Nanobody substitutions against a ciliate methyltransferase-like protein

The target is methyltransferase-like protein 5 from Oligohymenophorea, possibly a single domain of it. The site spans strands, neighboring helices and loops, mixing hydrophobic and charged side chains.

Target sequence: MDNFDQGEKDKWILEQHLTPPNIAAQCLTQILDIEEDLETKIIGDFGCGTGMLTAGMIYIGARNVIGFEIDTKYAEISNNGLIEKFEDQSMFDIININLKQWNVKCKIFDIVVMNPPFGTKDEGIDSLFLEKAFQSCNGNVYSMHKSSTRKFLMKKAEQYKYEFILLKQIKFPLPKRFNKYHKKDIGYTDVDFILFKPKK

Starting nanobody: EVQLAESGGGLVEPGGSLRLSCAASGRIFSILLMGWGRQAPGKQRELVATIASNGDTNYVDSVKGRFTISRDNAKNTVYLQMNSLKPEDTAVYYCNAIVKFADGSKLFSWGQGTQVTVSS

Computed backbone of the complex, before any changes:
Amino acid sequence: MDNFDQGEKDKWILEQHLTPPNIAAQCLTQILDIEEDLETKIIGDFGCGTGMLTAGMIYIGARNVIGFEIDTKYAEISNNGLIEKFEDQSMFDIININLKQWNVKCKIFDIVVMNPPFGTKDEGIDSLFLEKAFQSCNGNVYSMHKSSTRKFLMKKAEQYKYEFILLKQIKFPLPKRFNKYHKKDIGYTDVDFILFKPKK
Amino acid sequence: EVQLAESGGGLVEPGGSLRLSCAASGRIFSILLMGWGRQAPGKQRELVATIASNGDTNYVDSVKGRFTISRDNAKNTVYLQMNSLKPEDTAVYYCNAIVKFADGSKLFSWGQGTQVTVSS
């Protein structure tokens, strides 16, 4: 840990857990089965990290995906990676911003996808991301959360007039280098992949 | 298609003011959101201010109290009044909009950008 740089320390404090490709693929398959006409929709990826879900949404047919990321290095990595993968750069935008500071109450997104911080270090940050999505989205919200928060999030969804639908429970890896409290091999936590569907 | 045309950028001394404007044109049914982003050299683009169709505004903390966003719905135009400018405000400023088309589809679009330089 003596060689741990400030960027990695900041990521640990912010609980930035990148979405593994195999987990992203499982989630995207479910989204593809549920959603229609992705090419005509504006999609938000809240806390996009290195852009795994942003790229994945484009692969399954989305053509207007906006990633939001607080970490400048991750925002650069995701933008550069997307530029390398896709010729049509009008299909995505990566915006460096702290979502805590941005209160959009206009329903501008048709879909929001996210793997937000789990809230272990910053209590309530996962539900804050969810609230931002509910306030700015007029369609489905897809999000990953610790299974231990399920009942709380069900109540939150009801408050915002969203239906809570558990799509899948996933064993999510927690890399040793980003979790100093786990001094052994890679740990796992139970994560819910949830569809929040707006009620009529 | 949507075109966003910015104007009003330039060189200004610290403490000075500039007013940016941006007109949206094209086959637009309605405009859900207009705003301004900026990109400083070596940095990722950030949103600066937005104004929704219902008049709600948002600002990033670094510009609150100094910048004011407004819109003229009749002209499909957004303005950014920038006061008390600082060297760290130096960036290319991009107009943005979320537009809705008659078929119900939506698009998030950026303008070409206008340079704002704050230096003595």

Every structure and effect on binding here comes from a prediction model, not from experiment. Numbering runs sequentially along each chain rather than by an antibody scheme. All substitutions are in the binder, and each trial is compared with the baseline, the best design so far.

Problem 1. Binder I98, in CDR3, lies against target I42 and I108, while binder L107 grazes target I42 and N64. What does I98P/L107F do?

Solution. It is predicted to be harmful and has no reliable pose. Proline may distort CDR3, though the two effects cannot be separated.

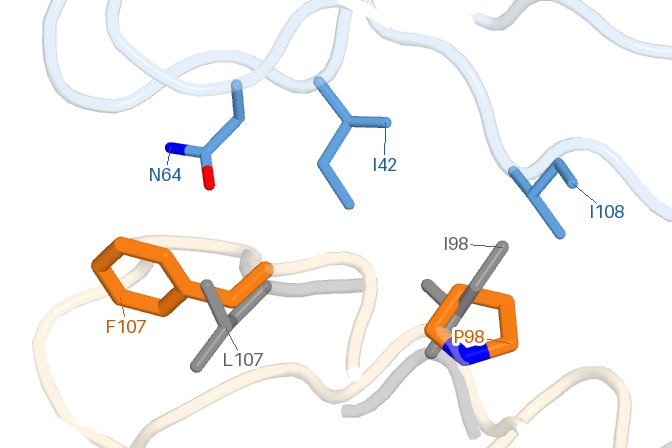
I98P/L107F near target I42, N64 and I108, with old side chains gray, new ones orange and target residues blue. Here and below, any dashes link polar atoms that lie close in one sampled model; the discussion ignores those that don't recur across predictions.

Problem 2. Binder N58, in CDR2, contacts target W102 and N103 and hydrogen-bonds to the N103 backbone. How does N58L/I98L fare?

Solution. The calculation strongly disfavors it and finds no dependable placement. Leucine cannot make that bond and branches differently from isoleucine, so either position may fit poorly.

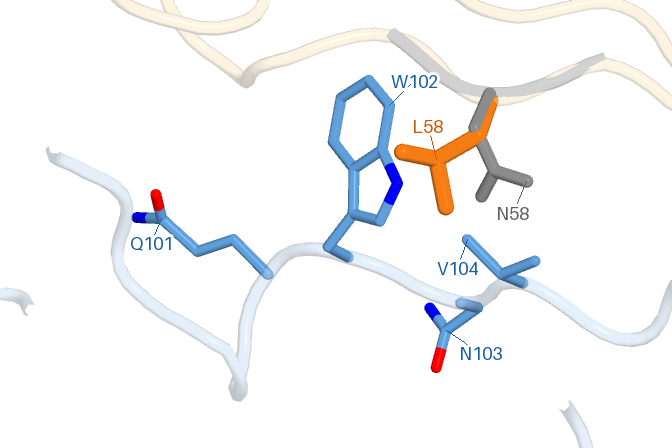
N58L overlaid on the baseline pose, beside target Q101 through V104.

Problem 3. Binder K100 and A102, in CDR3, make no lasting target contact. Does K100R/A102S matter?

Solution. It is predicted to be harmless, and the baseline stands. Both replacements also stay clear of the target, which probably explains the tie.

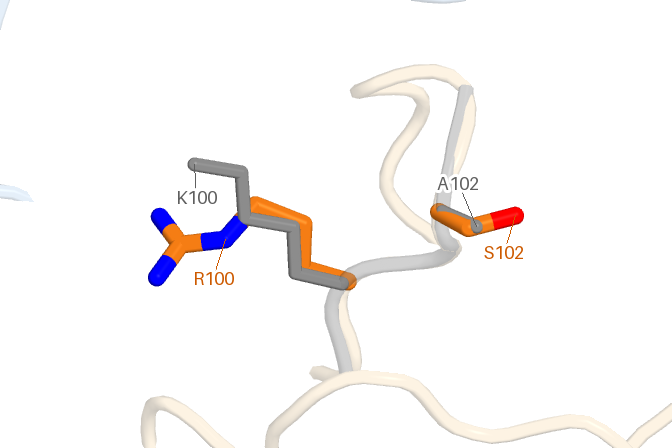
K100R/A102S, with no target residue close enough to draw.

Problem 4. In CDR2, binder T50 brushes target W102, and binder Y59 brushes target Q101. What follows from T50G/Y59F?

Solution. The score is about level, so neither is kept. G50 loses its contact and F59 still brushes target Q101, suggesting that the trimmed groups contribute little.

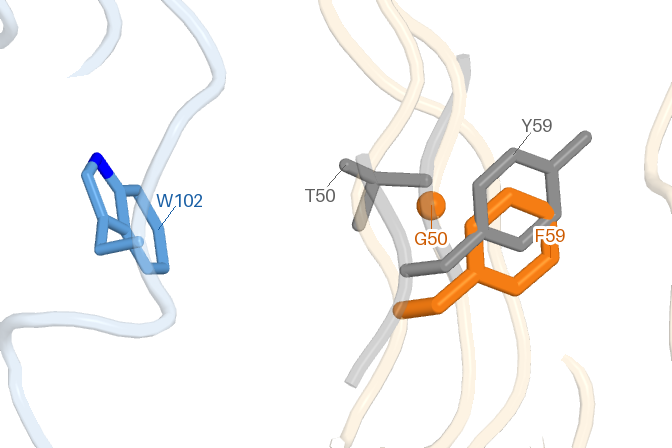
T50G/Y59F near target W102.

Problem 5. Binder F108, in CDR3, rests on target I42 and I66, next to the lightly engaged binder L107. What about L107F/F108Y?

Solution. This pair is far inferior by the score. With no trustworthy pose, contacts cannot explain why.

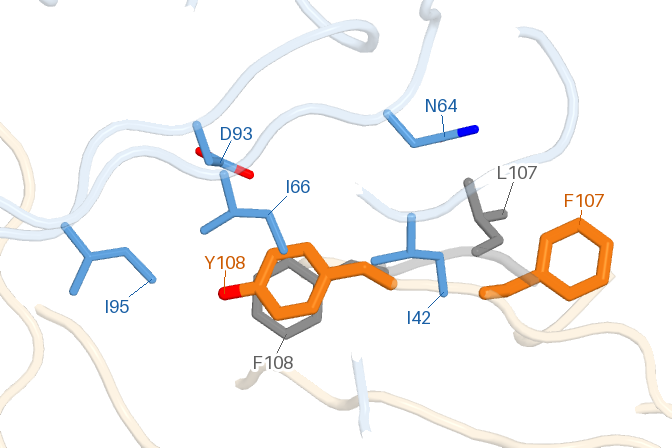
L107F/F108Y near target I42, N64, I66, D93 and I95.

Problem 6. Binder K106, in CDR3, leans on target I42 and forms a salt bridge with target D110. What happens with K106F/L107R?

Solution. It is expected to reduce affinity sharply, and the placement becomes uncertain. Phenylalanine cannot pair with aspartate, and a positive charge one position along apparently fails to compensate.

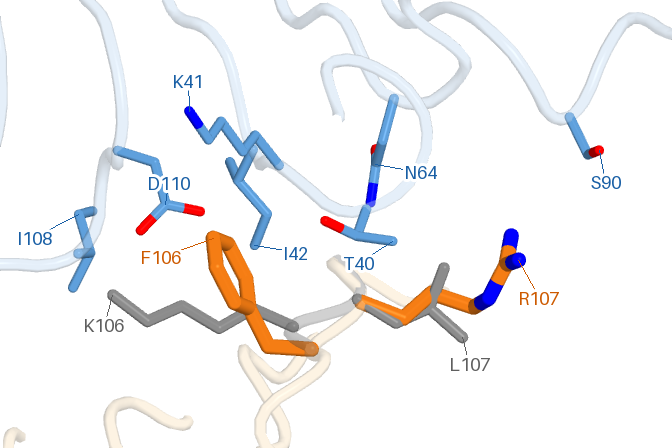
K106F/L107R overlaid on the baseline pose, near target I42, N64, I108 and D110.

Problem 7. Binder N58 bonds to target N103, binder Y59 skims target Q101, and binder K106 pairs with target D110. How does N58S/Y59D/K106Y compare?

Solution. It is heavily disfavored by the calculation, with no settled pose. Losing the salt bridge is plausibly costly, but the CDR2 changes may contribute.

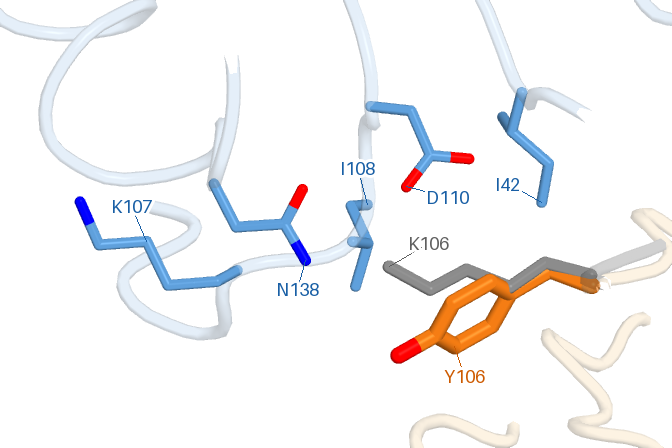
K106Y overlaid on the baseline pose, near target I42, K107, I108, D110 and N138.

Problem 8. Binder N58 sits against target W102 and N103, and binder I98 against target I42 and I108. What does N58Y/I98F do?

Solution. It is far superior by the score and becomes the baseline. Y58 gives up the backbone bond but lies on target I97, Q101 and W102. F98 keeps both isoleucine contacts and adds target I66 and F109. The rings probably cover more hydrophobic surface, though their individual shares are unknown.

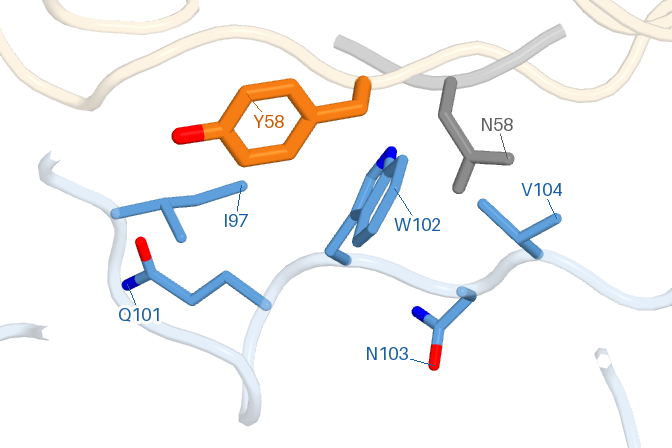
N58Y beside target I97 and Q101 through V104.

Problem 9. Binder Y58 and F98 hold those contacts, while binder A102 has no steady partner. How does Y58N/F98I/A102P fare?

Solution. It is predicted to be very harmful. N58 and I98 return to their original, narrower contacts, and P102 stays off the target. This supports the value of the aromatic pair, although proline could add a penalty.

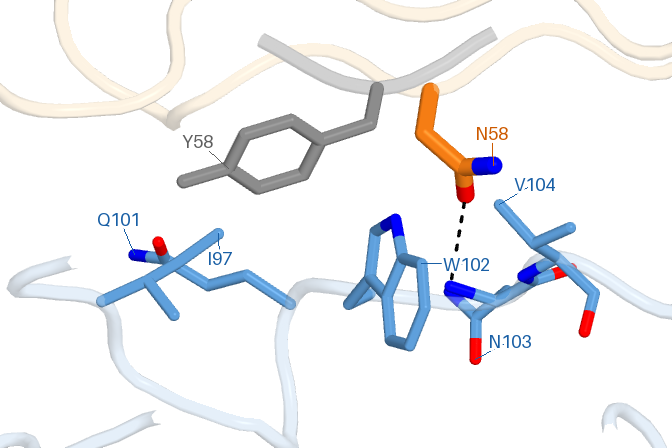
Y58N beside target I97 and Q101 through V104.

Problem 10. In CDR2, binder A52 just reaches target C106, and binder T57 has no persistent contact. What comes of A52D/T57K?

Solution. The pair is expected to enhance affinity and joins the baseline. D52 hydrogen-bonds to the backbone of target K105 and settles against target C106, while binder L33 gains target V104. K57 remains unengaged, so aspartate is the likelier contributor.

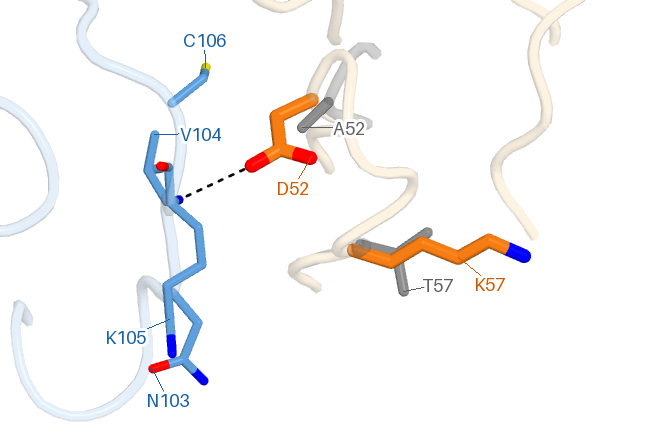
A52D/T57K beside target N103 through C106.

Problem 11. Binder D52 bonds to the target K105 backbone, and binder Y58 covers target I97, Q101 and W102. What about D52L/Y58W?

Solution. The calculation disfavors it. W58 adds target N103 and a bond to the Q101 backbone, but L52 loses the K105 bond. Binder D61 also loses its bond to target Q101, and binder L33 leaves target V104. Bulkier side chains may unsettle their neighbors.

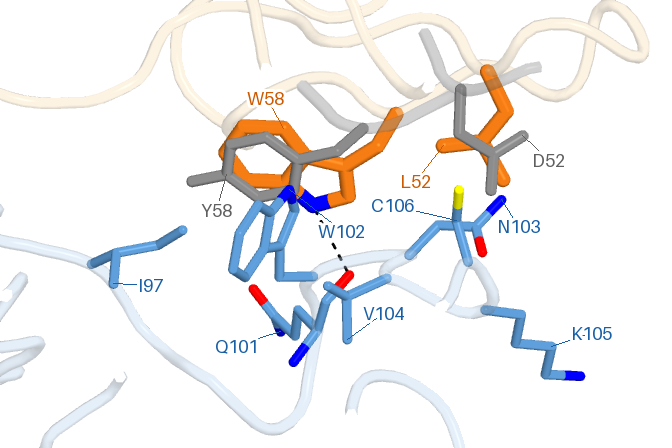
D52L/Y58W beside target I97 and Q101 through C106.

Problem 12. Binder S105 skims target T40. Binder K106 now bonds to target N138 and the K107 backbone, besides pairing with target D110. What does S105N/K106R do?

Solution. A large reduction in affinity is expected. Neither new residue holds a steady contact, so positive charge alone seems insufficient; lysine's shape may matter, or N105 may disturb the loop.

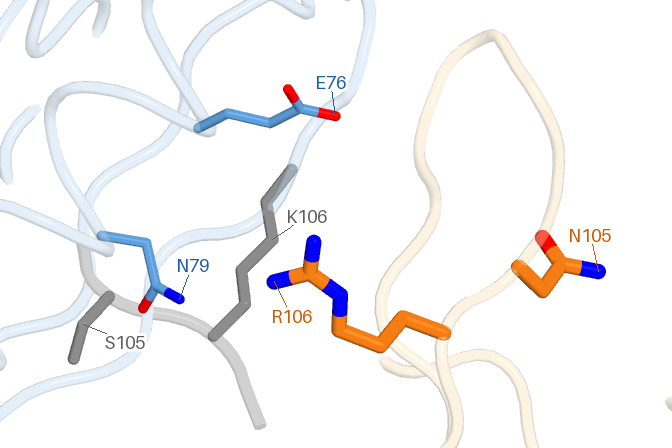
S105N/K106R, with the baseline binder overlaid on the new pose, near target E76 and N79.

Problem 13. Binder L33, in CDR1, touches target V104 and I108. Binder F98 fills the neighboring hydrophobic patch, and binder L107 grazes its edge. How does L33A/F98P/L107F compare?

Solution. It is much inferior by the score and lacks a credible pose. Shrinking two side chains that meet target I108 probably strips away important packing.

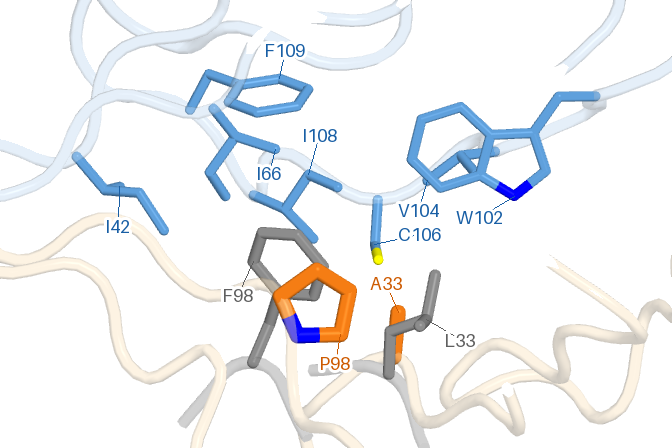
L33A/F98P overlaid on the baseline pose, near target I42, I66, V104, I108 and F109.

Problem 14. Binder L33 contacts target V104 and I108, and binder F108 now contacts target I66, D93 and I95. What follows from L33Y/F108M?

Solution. It is predicted to do substantial harm, leaving the pose unresolved. Tyrosine may crowd position 33, or flexible methionine may replace a flat ring poorly.

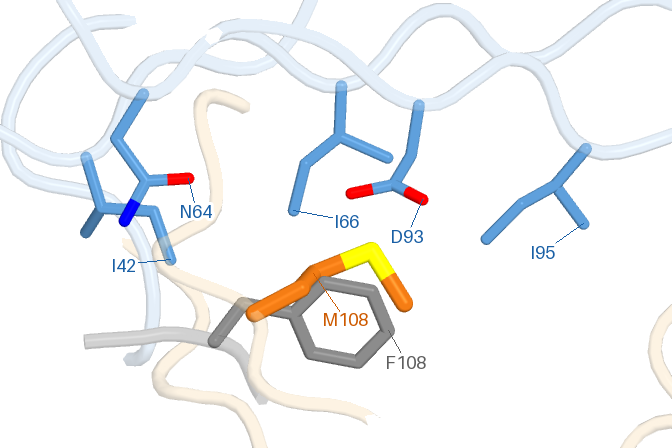
F108M overlaid on the baseline pose, near target I42, N64, I66, D93 and I95.

Problem 15. Binder F29, in CDR1, and binder K100 have no stable contacts, while binder L107 grazes target I42 and N64. What does F29D/K100Q/L107F do?

Solution. The calculation favors it, making it the baseline. D29 and Q100 remain unengaged, and F107 only brushes target I42. Binder K106 gains a bond to the target F109 backbone, while binder F108 loses target I95. These shifts do not clearly explain the gain, but L107F is evidently tolerable in this combination.

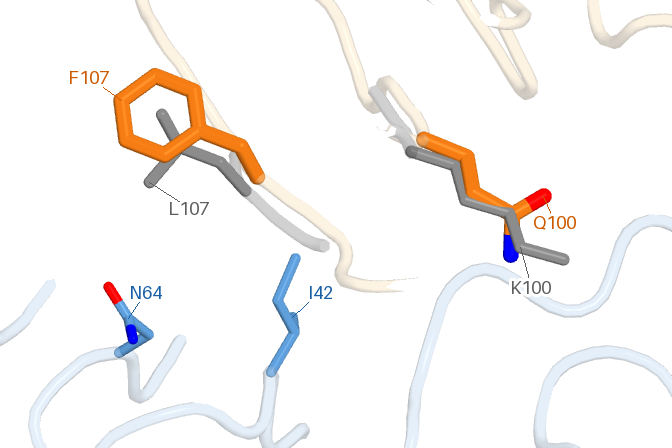
L107F/K100Q near target I42 and N64.

Problem 16. Binder K106 links target D110, N138 and the K107 and F109 backbones, while binder F107 skims target I42. What about K106L/F107W?

Solution. It is predicted to be severely harmful, with no reliable placement. Leucine can make none of lysine's polar links, a likely cause, although tryptophan's bulk could also interfere.

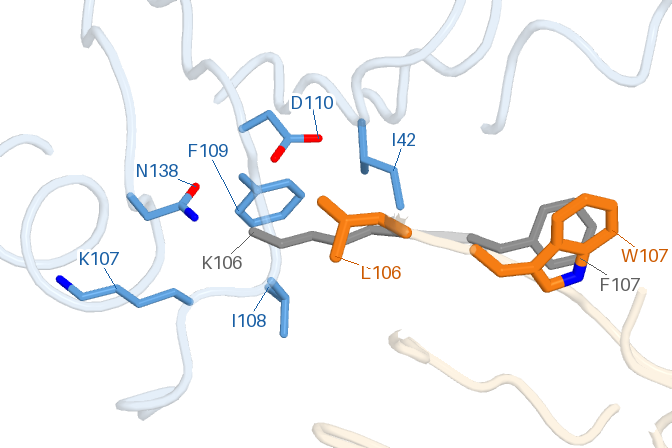
K106L/F107W overlaid on the baseline pose, near target I42, K107 through D110, and N138.

Problem 17. Binder D52 bonds to the target K105 backbone, and binder F108 rests on target I66 and D93. How does D52G/F108Y fare?

Solution. The calculation is roughly indifferent, so the baseline stays. G52 loses the bond and only grazes target C106, while Y108 lies on target I42 and I66 and hydrogen-bonds to target D93. Some hydrophobic contacts elsewhere disappear. Gains and losses may cancel.

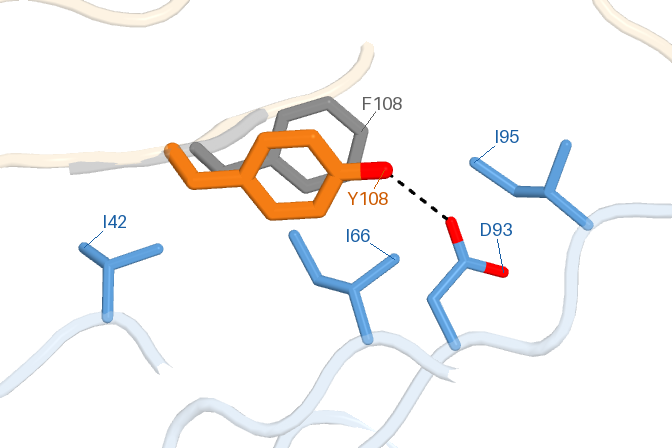
F108Y near target I42, I66, D93 and I95.

Problem 18. In CDR2, binder N54 lightly touches target K105 and C106, and binder D56 lightly touches target N103 and K105. What comes of N54W/D56V?

Solution. It is predicted to be neutral and is not kept. Both replacements press more closely on the same partners, but extra packing along this largely polar loop seems to add little.

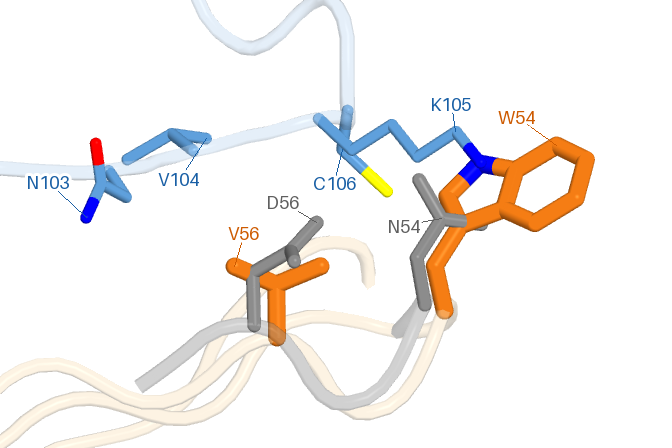
N54W/D56V beside target N103 through C106.

The best design comes from trial 15 and carries F29D/A52D/T57K/N58Y/I98F/K100Q/L107F. It is far superior to the start by the score, with a confidently predicted interface.

Final nanobody: EVQLAESGGGLVEPGGSLRLSCAASGRIDSILLMGWGRQAPGKQRELVATIDSNGDKYYVDSVKGRFTISRDNAKNTVYLQMNSLKPEDTAVYYCNAFVQFADGSKFFSWGQGTQVTVSS

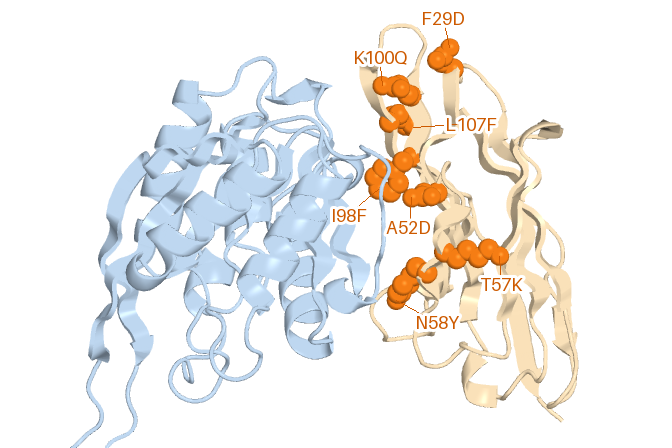
The final complex, with the target pale blue, the binder pale orange and changed side chains as orange spheres.

The predictions favor an aromatic pair: binder F98 against target I42, I66, I108 and F109, and binder Y58 against target I97, Q101 and W102. They also favor lysine at binder 106, pairing with target D110 and bonding to nearby groups. Binder 33 suits leucine, and binder 108 a phenylalanine or, in some combinations, tyrosine. Aspartate at binder 52 can engage the target K105 backbone but appears dispensable. Binder framework residues Q44, R45, L47, D61 and W110 complete the modelled interface and are never varied.

The calculations discourage replacing binder K106, putting proline at binder 98, changing binder L33, or enlarging binder 52 and 58 together. Because substitutions always come in groups, these preferences remain inferences about single positions.